Mutating a minibinder against an RNA polymerase II subunit

The target is a DNA-directed RNA polymerase II subunit from Ustilaginomycotina, or possibly one domain of it.

Target sequence: MDALVTNVNKMGFFAEVGPLSIFVSSHLLPIDYKFQPDANPPEFVSATDNIVKGRKVRLRIVGTRVDANEIFAIGTMKEDYLGPFD

Starting binder: QVEKLIKKIKKLLKKLAKANGEDAEEIFEELMELLEELVEQVGDVEALEELYEEIQEFIEEVLEEAENKEVRKYATAAALLFRFLIRKAKKKQ

Predicted starting complex, target first:
């Protein structure tokens, strides 16, 4: 699932696909991603890539909650075919 | 102590219900650290499932009270991630 990163903090990042909001915990990132608190905007950085607001990322959904007119999910990037793609 | 962690988590959830978006992010960060610590300290999956039900009731109260969409997103994220952490602990058994 391809999502747009909307917010990054030390605990992970939020992304969106239309009405779906997705959170990806830092524990669900590949182990080489490190949070950069001094970056503006904040980001996670690996040897080859980064996760920052405005990037598109490919995610897998691992849990969902649907309330009245709200759809939310948690996702993972911890597989070979996942991650930033733009 | 587990009981102290639970009290801190409940206090943070009450604070989250009334937070604005910036405060909600900081509260969520601390909340997730405490939930991870709770899972580690308890360890036992059956006990964690009981605690999940108790904490989930509090999260539902947050979702009923909160009008701010950022607060609702963080509360929902906490619920889903706590369940994920418990499932992860279950697989290690």
């Amino acid at each position: 699932m391809d999502a747009l990163v909307t917010n990054v903090n030390k605990m992970g990042f939020f992304a969106e696909v239309g009405p779906l909001s997705i959170f990806v915990s830092s524990h669900l990132l590949p182990i080489d991603y490190k949070f950069q608190p001094d970056a503006n905007p904040p980001e996670f950085v690996s040897a080859t890539d980064n996760i920052v607001k405005g990037r598109k990322v490919r995610l897998r959904i691992v849990g969902t909650r649907v309330d009245a007119n709200e759809i939310f999910a948690i996702g993972t990037m911890k597989e070979d075919y996942l991650g930033p793609f733009d | 102590q587990v009981e102290k962690l639970i009290k801190k988590i409940k206090k943070l959830l009450k604070k989250l219900a009334k937070a604005n978006g910036e405060d909600a992010e900081e509260i969520f960060e601390e909340l997730m650290e405490l939930l991870e610590e709770l899972v580690e300290q308890v360890g036992d999956v059956e006990a964690l499932e009981e605690l999940y039900e108790e904490i989930q009731e509090f999260i539902e109260e947050v979702l009923e009270e909160a009008e701010n969409k950022e607060v609702r997103k963080y509360a929902t994220a906490a619920a889903l991630l706590f369940r994920f952490l418990i499932r992860k602990a279950k697989k290690k058994q």

All structures and changes in binding described here are computed predictions, and none has been checked by experiment.

1. The binder mutations E29D and E36D, both in helix 2, give a predicted loss against the starting design. D29 still touches target M11 but loses the packing and salt bridge with target K10, while D36 no longer hydrogen bonds to target H27. Aspartate keeps the charge but is one carbon shorter, so the likely problem is reach.

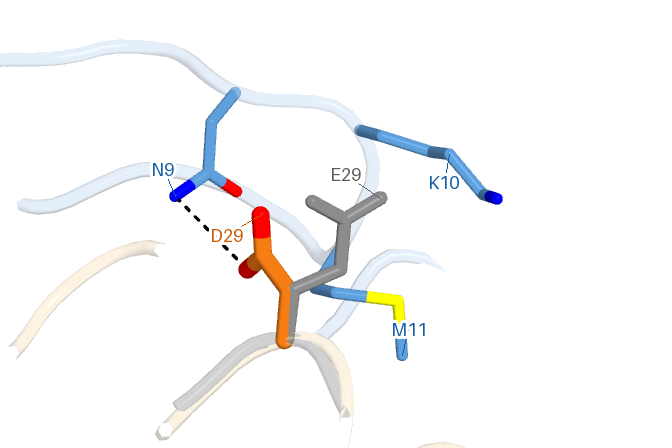
E29D beside target N9, K10 and M11, with the old side chain in gray, the new one in orange and target residues in blue. In every panel, a dashed line is a polar contact in that particular model; a bond that most other predictions lack is treated as absent in the text.

2. With E33K in helix 2 and A77R in helix 4, predicted binding is reduced. The variant cannot be placed reliably on the target, so only the old contacts offer clues. E33 has no stable partner, whereas A77 sits against target F23 and F72, where a long, charged arginine probably fits poorly.

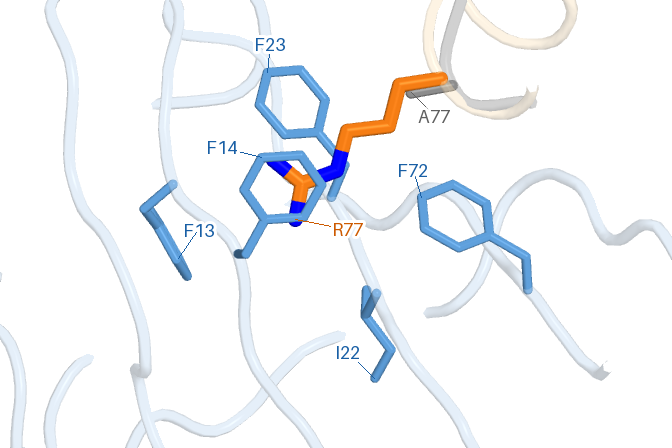
A77R, overlaid on the earlier design's pose, near target F14, F23 and F72.

3. Combining E36R, E60L, L63F and R83L brings a large predicted loss, with no dependable binding arrangement. The mutations remove the glutamates that hydrogen bond to target H27 (E36) and form a salt bridge with target R65 (E60, in helix 3). L63 and R83 only graze the target beforehand, which makes the glutamates plausible suspects, but no mutation is tested alone.

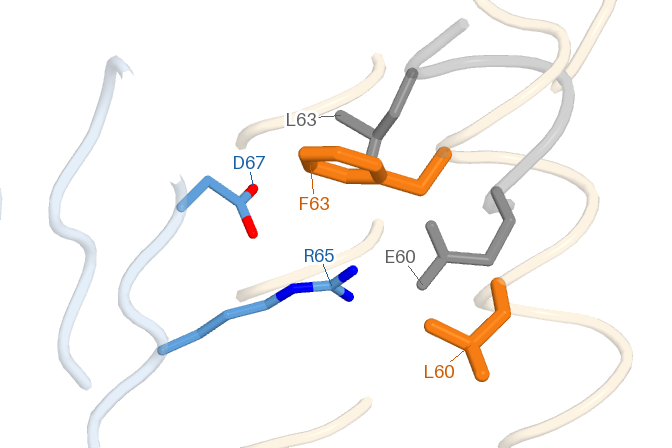
L63F and E60L with target R65 and D67.

4. L63Y with K73R leaves predicted binding essentially unchanged. Y63 now lies against target R65 and hydrogen bonds to target D67. R73 switches its salt bridge from target E16 to E70 and hydrogen bonds to target S21. However, binder R72 loses its own bridge to E70, and binder A77 loses contact with target F23 and F72. These changes may cancel, and the variant is not kept.

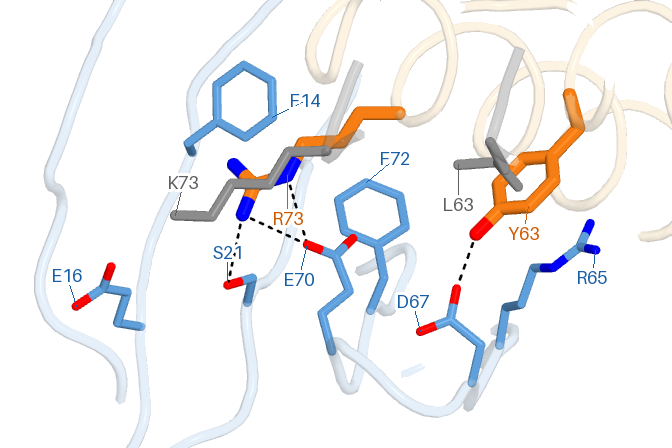
K73R and L63Y among target E16, S21, R65, D67, E70 and F72.

5. The helix 4 pair Y74V and F84E reduces predicted binding. Valine gives up the tyrosine's contact with target F14, and E84 touches target V62 instead of L28 and I74. Removing aromatic surface and bringing a charge to a hydrophobic patch could both contribute.

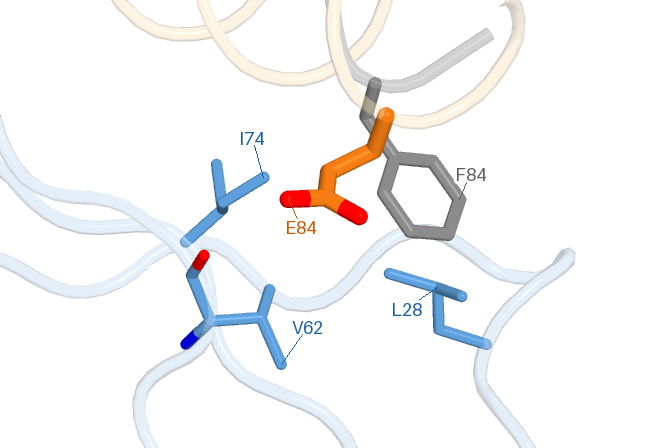
F84E beside target L28, V62 and I74.

6. Y74W, L81Q, R83M and F84L together produce a predicted loss. W74 keeps the contact with target F14, L84 keeps those with target L28 and I74, and M83 has no lasting partner. Q81 exchanges packing against target F23, S25 and I74 for a hydrogen bond to S25. Binder A77 also shifts from target F72 to F14, and binder L80 loses target T64, so helix 4 may be seated less well.

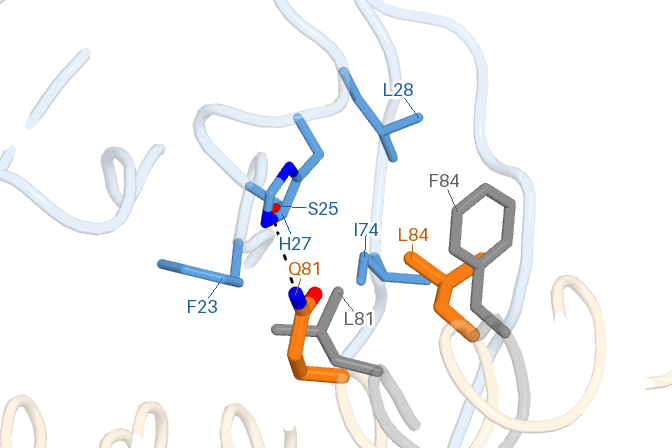
L81Q and F84L with target F23, S25, H27, L28 and I74.

7. For E60F plus A77N, predicted binding is sharply reduced, and no trustworthy complex emerges. Phenylalanine cannot replace the salt bridge to target R65, and asparagine adds polar bulk where alanine meets target F23 and F72. Together with variant 2, this suggests that position 77 needs to stay small and nonpolar, though neither variant isolates it.

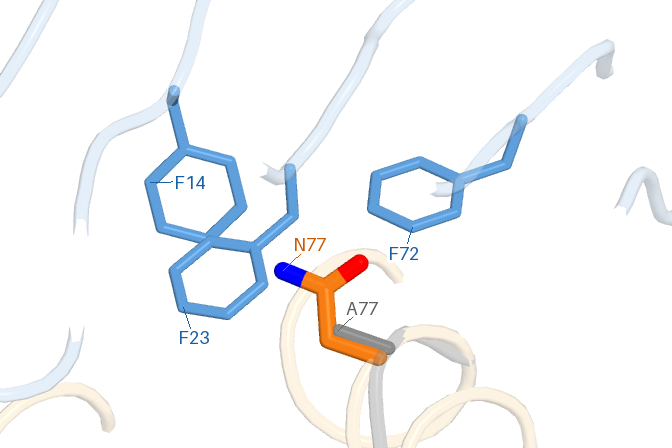
A77N, overlaid on the earlier design's pose, beside target F14, F23 and F72.

8. L63M and R72W lead to a large predicted loss, and the binder's placement is uncertain. Tryptophan cannot make R72's salt bridge to target E70. That bridge also disappears in variant 4 without a net penalty, so the bulky ring or the methionine may matter too.

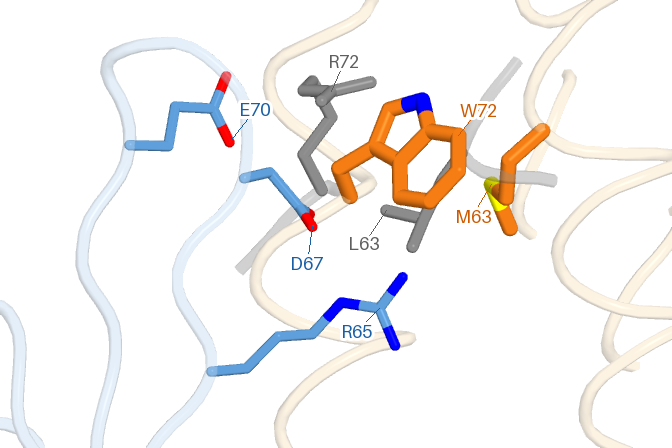
R72W and L63M, overlaid on the earlier design's pose, near target R65, D67 and E70.

9. E36Y and L81E give a predicted gain, and this variant replaces the start as the best design so far. Y36 rests against target H27 in place of the old hydrogen bond, while E81 trades hydrophobic packing for a hydrogen bond to target S25. Helix 2 also engages more widely: binder F28 reaches target F14, and binder E29 touches target N9 and hydrogen bonds to the K10 backbone. Q81 makes a similar trade in variant 6, which hints that the tyrosine helps, but the two effects cannot be separated.

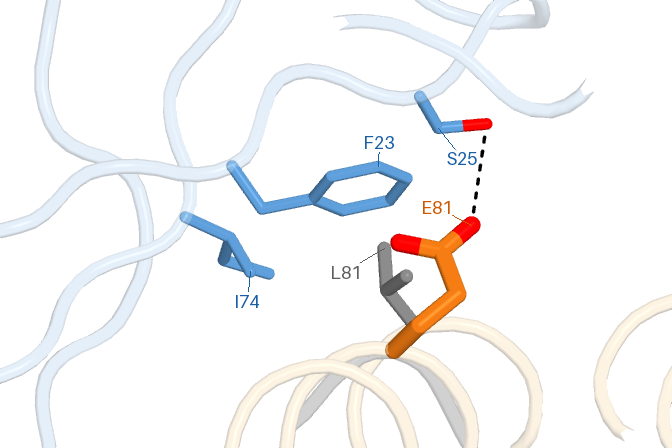
L81E beside target F23, S25 and I74.

10. Adding Y74H and F84L makes little difference to predicted binding, and neither is kept. Histidine preserves the contact with target F14, presumably because it also offers a flat ring. F84 covers target L28, V62 and I74, whereas leucine only brushes L28 and I74, so this patch seems to tolerate a smaller nonpolar residue.

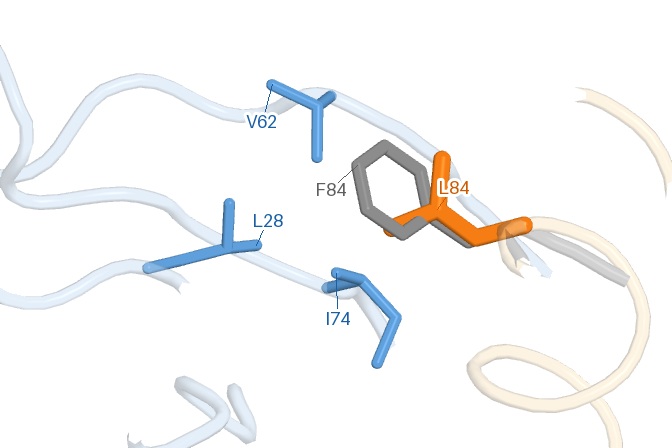
F84L with target L28, V62 and I74.

11. With Y36I and T76G, predicted binding is about the same. I36 makes only glancing contact with target M11 and H27, and glycine gives up most of the threonine's packing against target R65 and F72. Helix 3 may compensate, as binder Q56 hydrogen bonds to target R65 and binder L63 meets target D67 and F72. The best design so far stands.

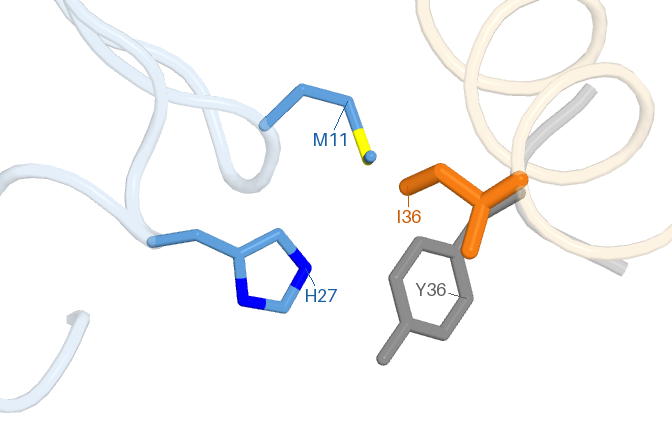
Y36I near target M11 and H27.

12. E29I and Y74F yield no clear predicted change and are set aside. I29 touches target N9, K10 and M11 as the glutamate does, but without the backbone hydrogen bond. F74 still lies against target F14. Neither the carboxylate at 29 nor the hydroxyl at 74 appears essential here.

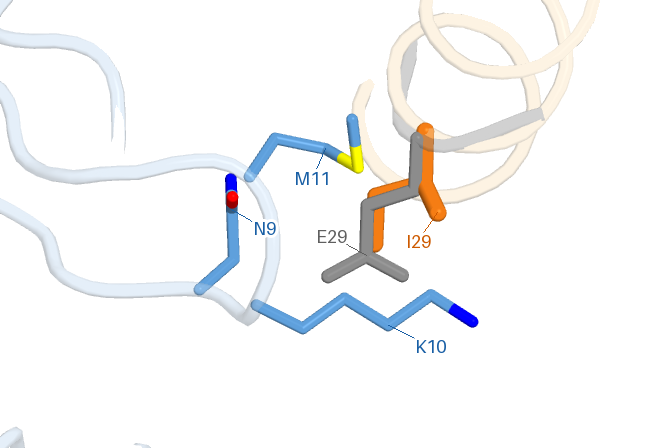
E29I against target N9, K10 and M11.

13. Pairing E29I with K73M also leaves predicted binding level, so nothing is carried forward. I29 behaves as before. M73 loses the lysine's hydrogen bond to target N7 but stays against target F14 and F72, suggesting that lysine's long hydrocarbon stem does much of the work.

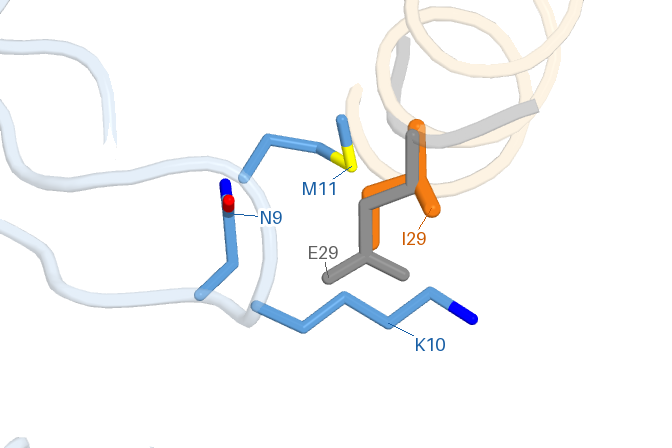
E29I in this variant, with target N9, K10 and M11.

14. E37R in helix 2 and A79S in helix 4 improve predicted binding, and both join the best design so far. Position 37 has no persistent target contact before or after, and S79 lacks even the alanine's faint contact with target R65. The contacts do not explain this gain.

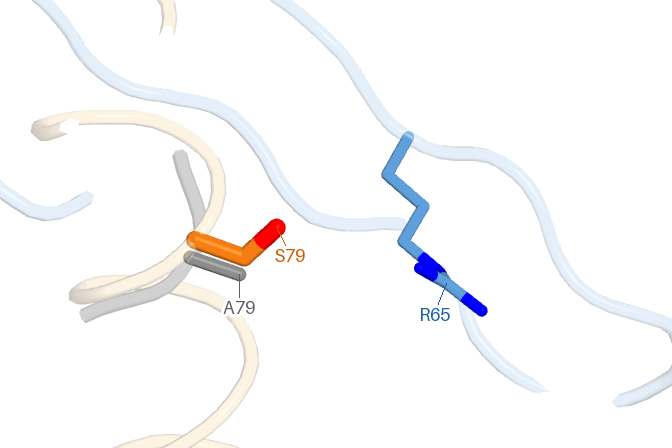
A79S near target R65.

15. E33A with T76D results in a predicted loss. By now, binder E33 forms a salt bridge with target K10 and leans on target M11, and alanine keeps only a trace of the latter contact. D76 still touches target F72 but loses R65 and puts a negative charge near target E70. Both the missing bridge and the repulsion are plausible causes.

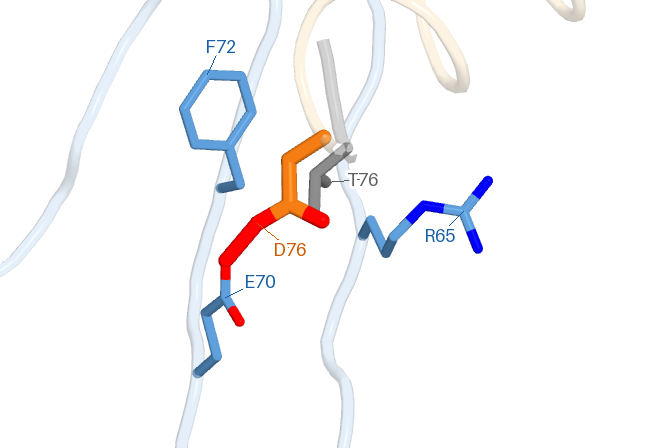
T76D among target R65, E70 and F72.

16. After E25T and K73L, predicted binding is reduced. The shorter T25, in helix 2, loses the hydrogen bonds to target N7 and N9. L73 holds on to target F72 but not F14, which the unbranched methionine of variant 13 does reach. Packing by binder T76, L80 and F84 also thins, so shortening these side chains may loosen the wider interface.

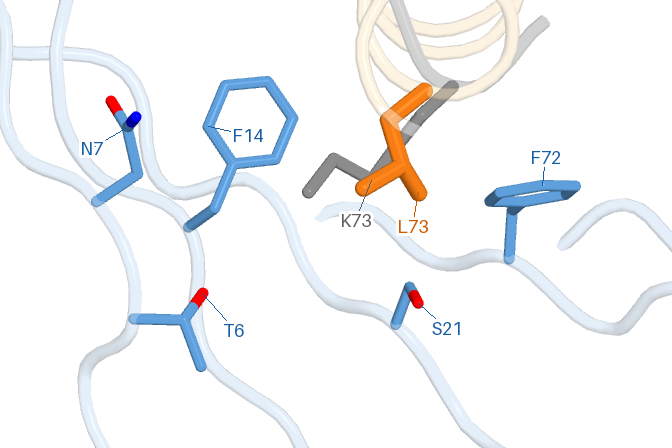
K73L with target T6, N7, F14, S21 and F72.

17. M32R and L80V cause a large predicted loss. R32, in helix 2, hydrogen bonds to target S25, S26 and the M11 backbone, but abandons target F23. In helix 4, L80 spans target T64, R65, F72, A73 and I74, whereas valine picks up G63 and loses F72 and A73. The new polar contacts apparently cannot replace hydrophobic packing on the target's aromatic rings.

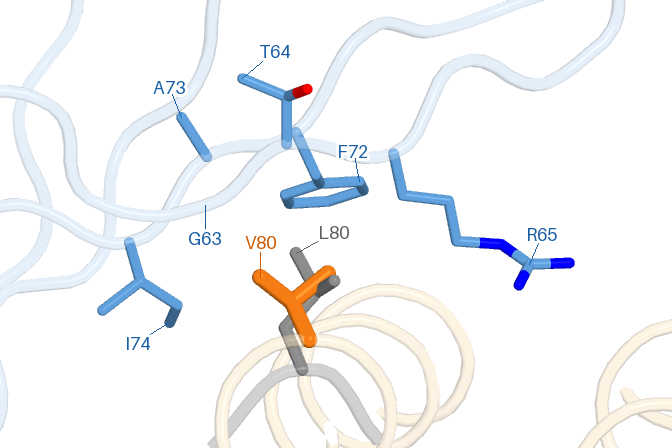
L80V against target G63, T64, R65, F72, A73 and I74.

18. With F28W, E29I, E65K and T76A, predicted binding is improved, and all four are kept. The larger W28 ring adds target M11 to its contacts with F14 and F23, while I29 stays against target N9, K10 and M11. K65 has no regular target contact, and A76 retains target F72 but not R65. Target R65 loses its salt bridge with binder E60 and hydrogen bonds to binder S79 instead. Since E29I appears earlier in neutral variants, the tryptophan is an attractive explanation, but it is not tested alone.

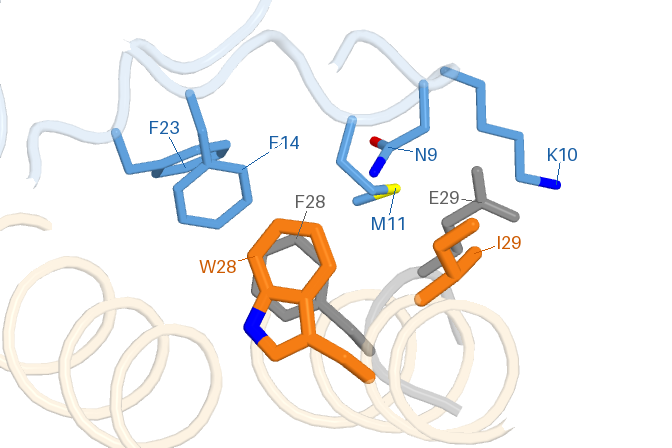
F28W and E29I with target N9, K10, M11, F14 and F23.

Variant 18 is the best design overall, with a large predicted gain over the start and a confidently modelled interface. It carries F28W, E29I, E36Y, E37R, E65K, T76A, A79S and L81E.

Final binder: QVEKLIKKIKKLLKKLAKANGEDAEEIWIELMELLYRLVEQVGDVEALEELYEEIQEFIEEVLEKAENKEVRKYAAAASLEFRFLIRKAKKKQ

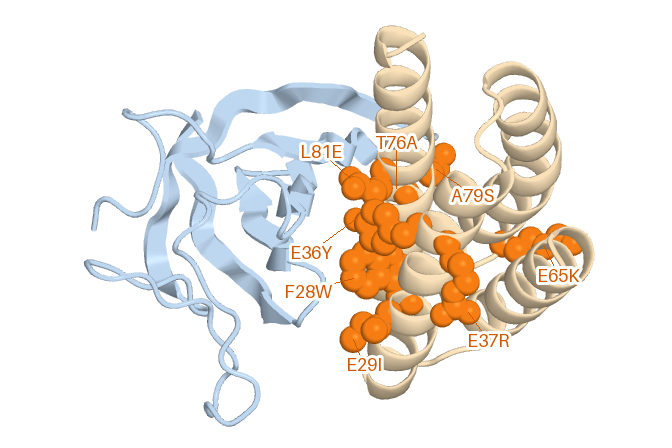
The final complex, with the target in pale blue, the binder in pale orange and side chains that differ from the start as orange spheres.

For this target, the predictions favor broad nonpolar coverage by binder helices 2 and 4. On helix 2, that means a large aromatic at 28 over target M11, F14 and F23, methionine at 32, and enough reach at 29 to meet target K10. Tyrosine at 36 suits target H27, though isoleucine is tolerated. On helix 4, the favored pattern is a ring at 74 against target F14, small uncharged residues at 76 and 77, leucine at 80 reaching target F72, and a hydrophobic residue at 84 by target L28 and I74.

Around that core, the predictions favor long side chains matched to the target's polar groups: binder E25 for target N7 and N9, binder E33 for target K10, binder R72 for target E70, and binder K73 for target N7 and the nearby F14 ring. They argue against larger polar residues at 77, acids at 76 or 84, arginine at 32, tryptophan at 72, and shortening at 25 or 80. Each of these preferences is inferred from mutations made in combination.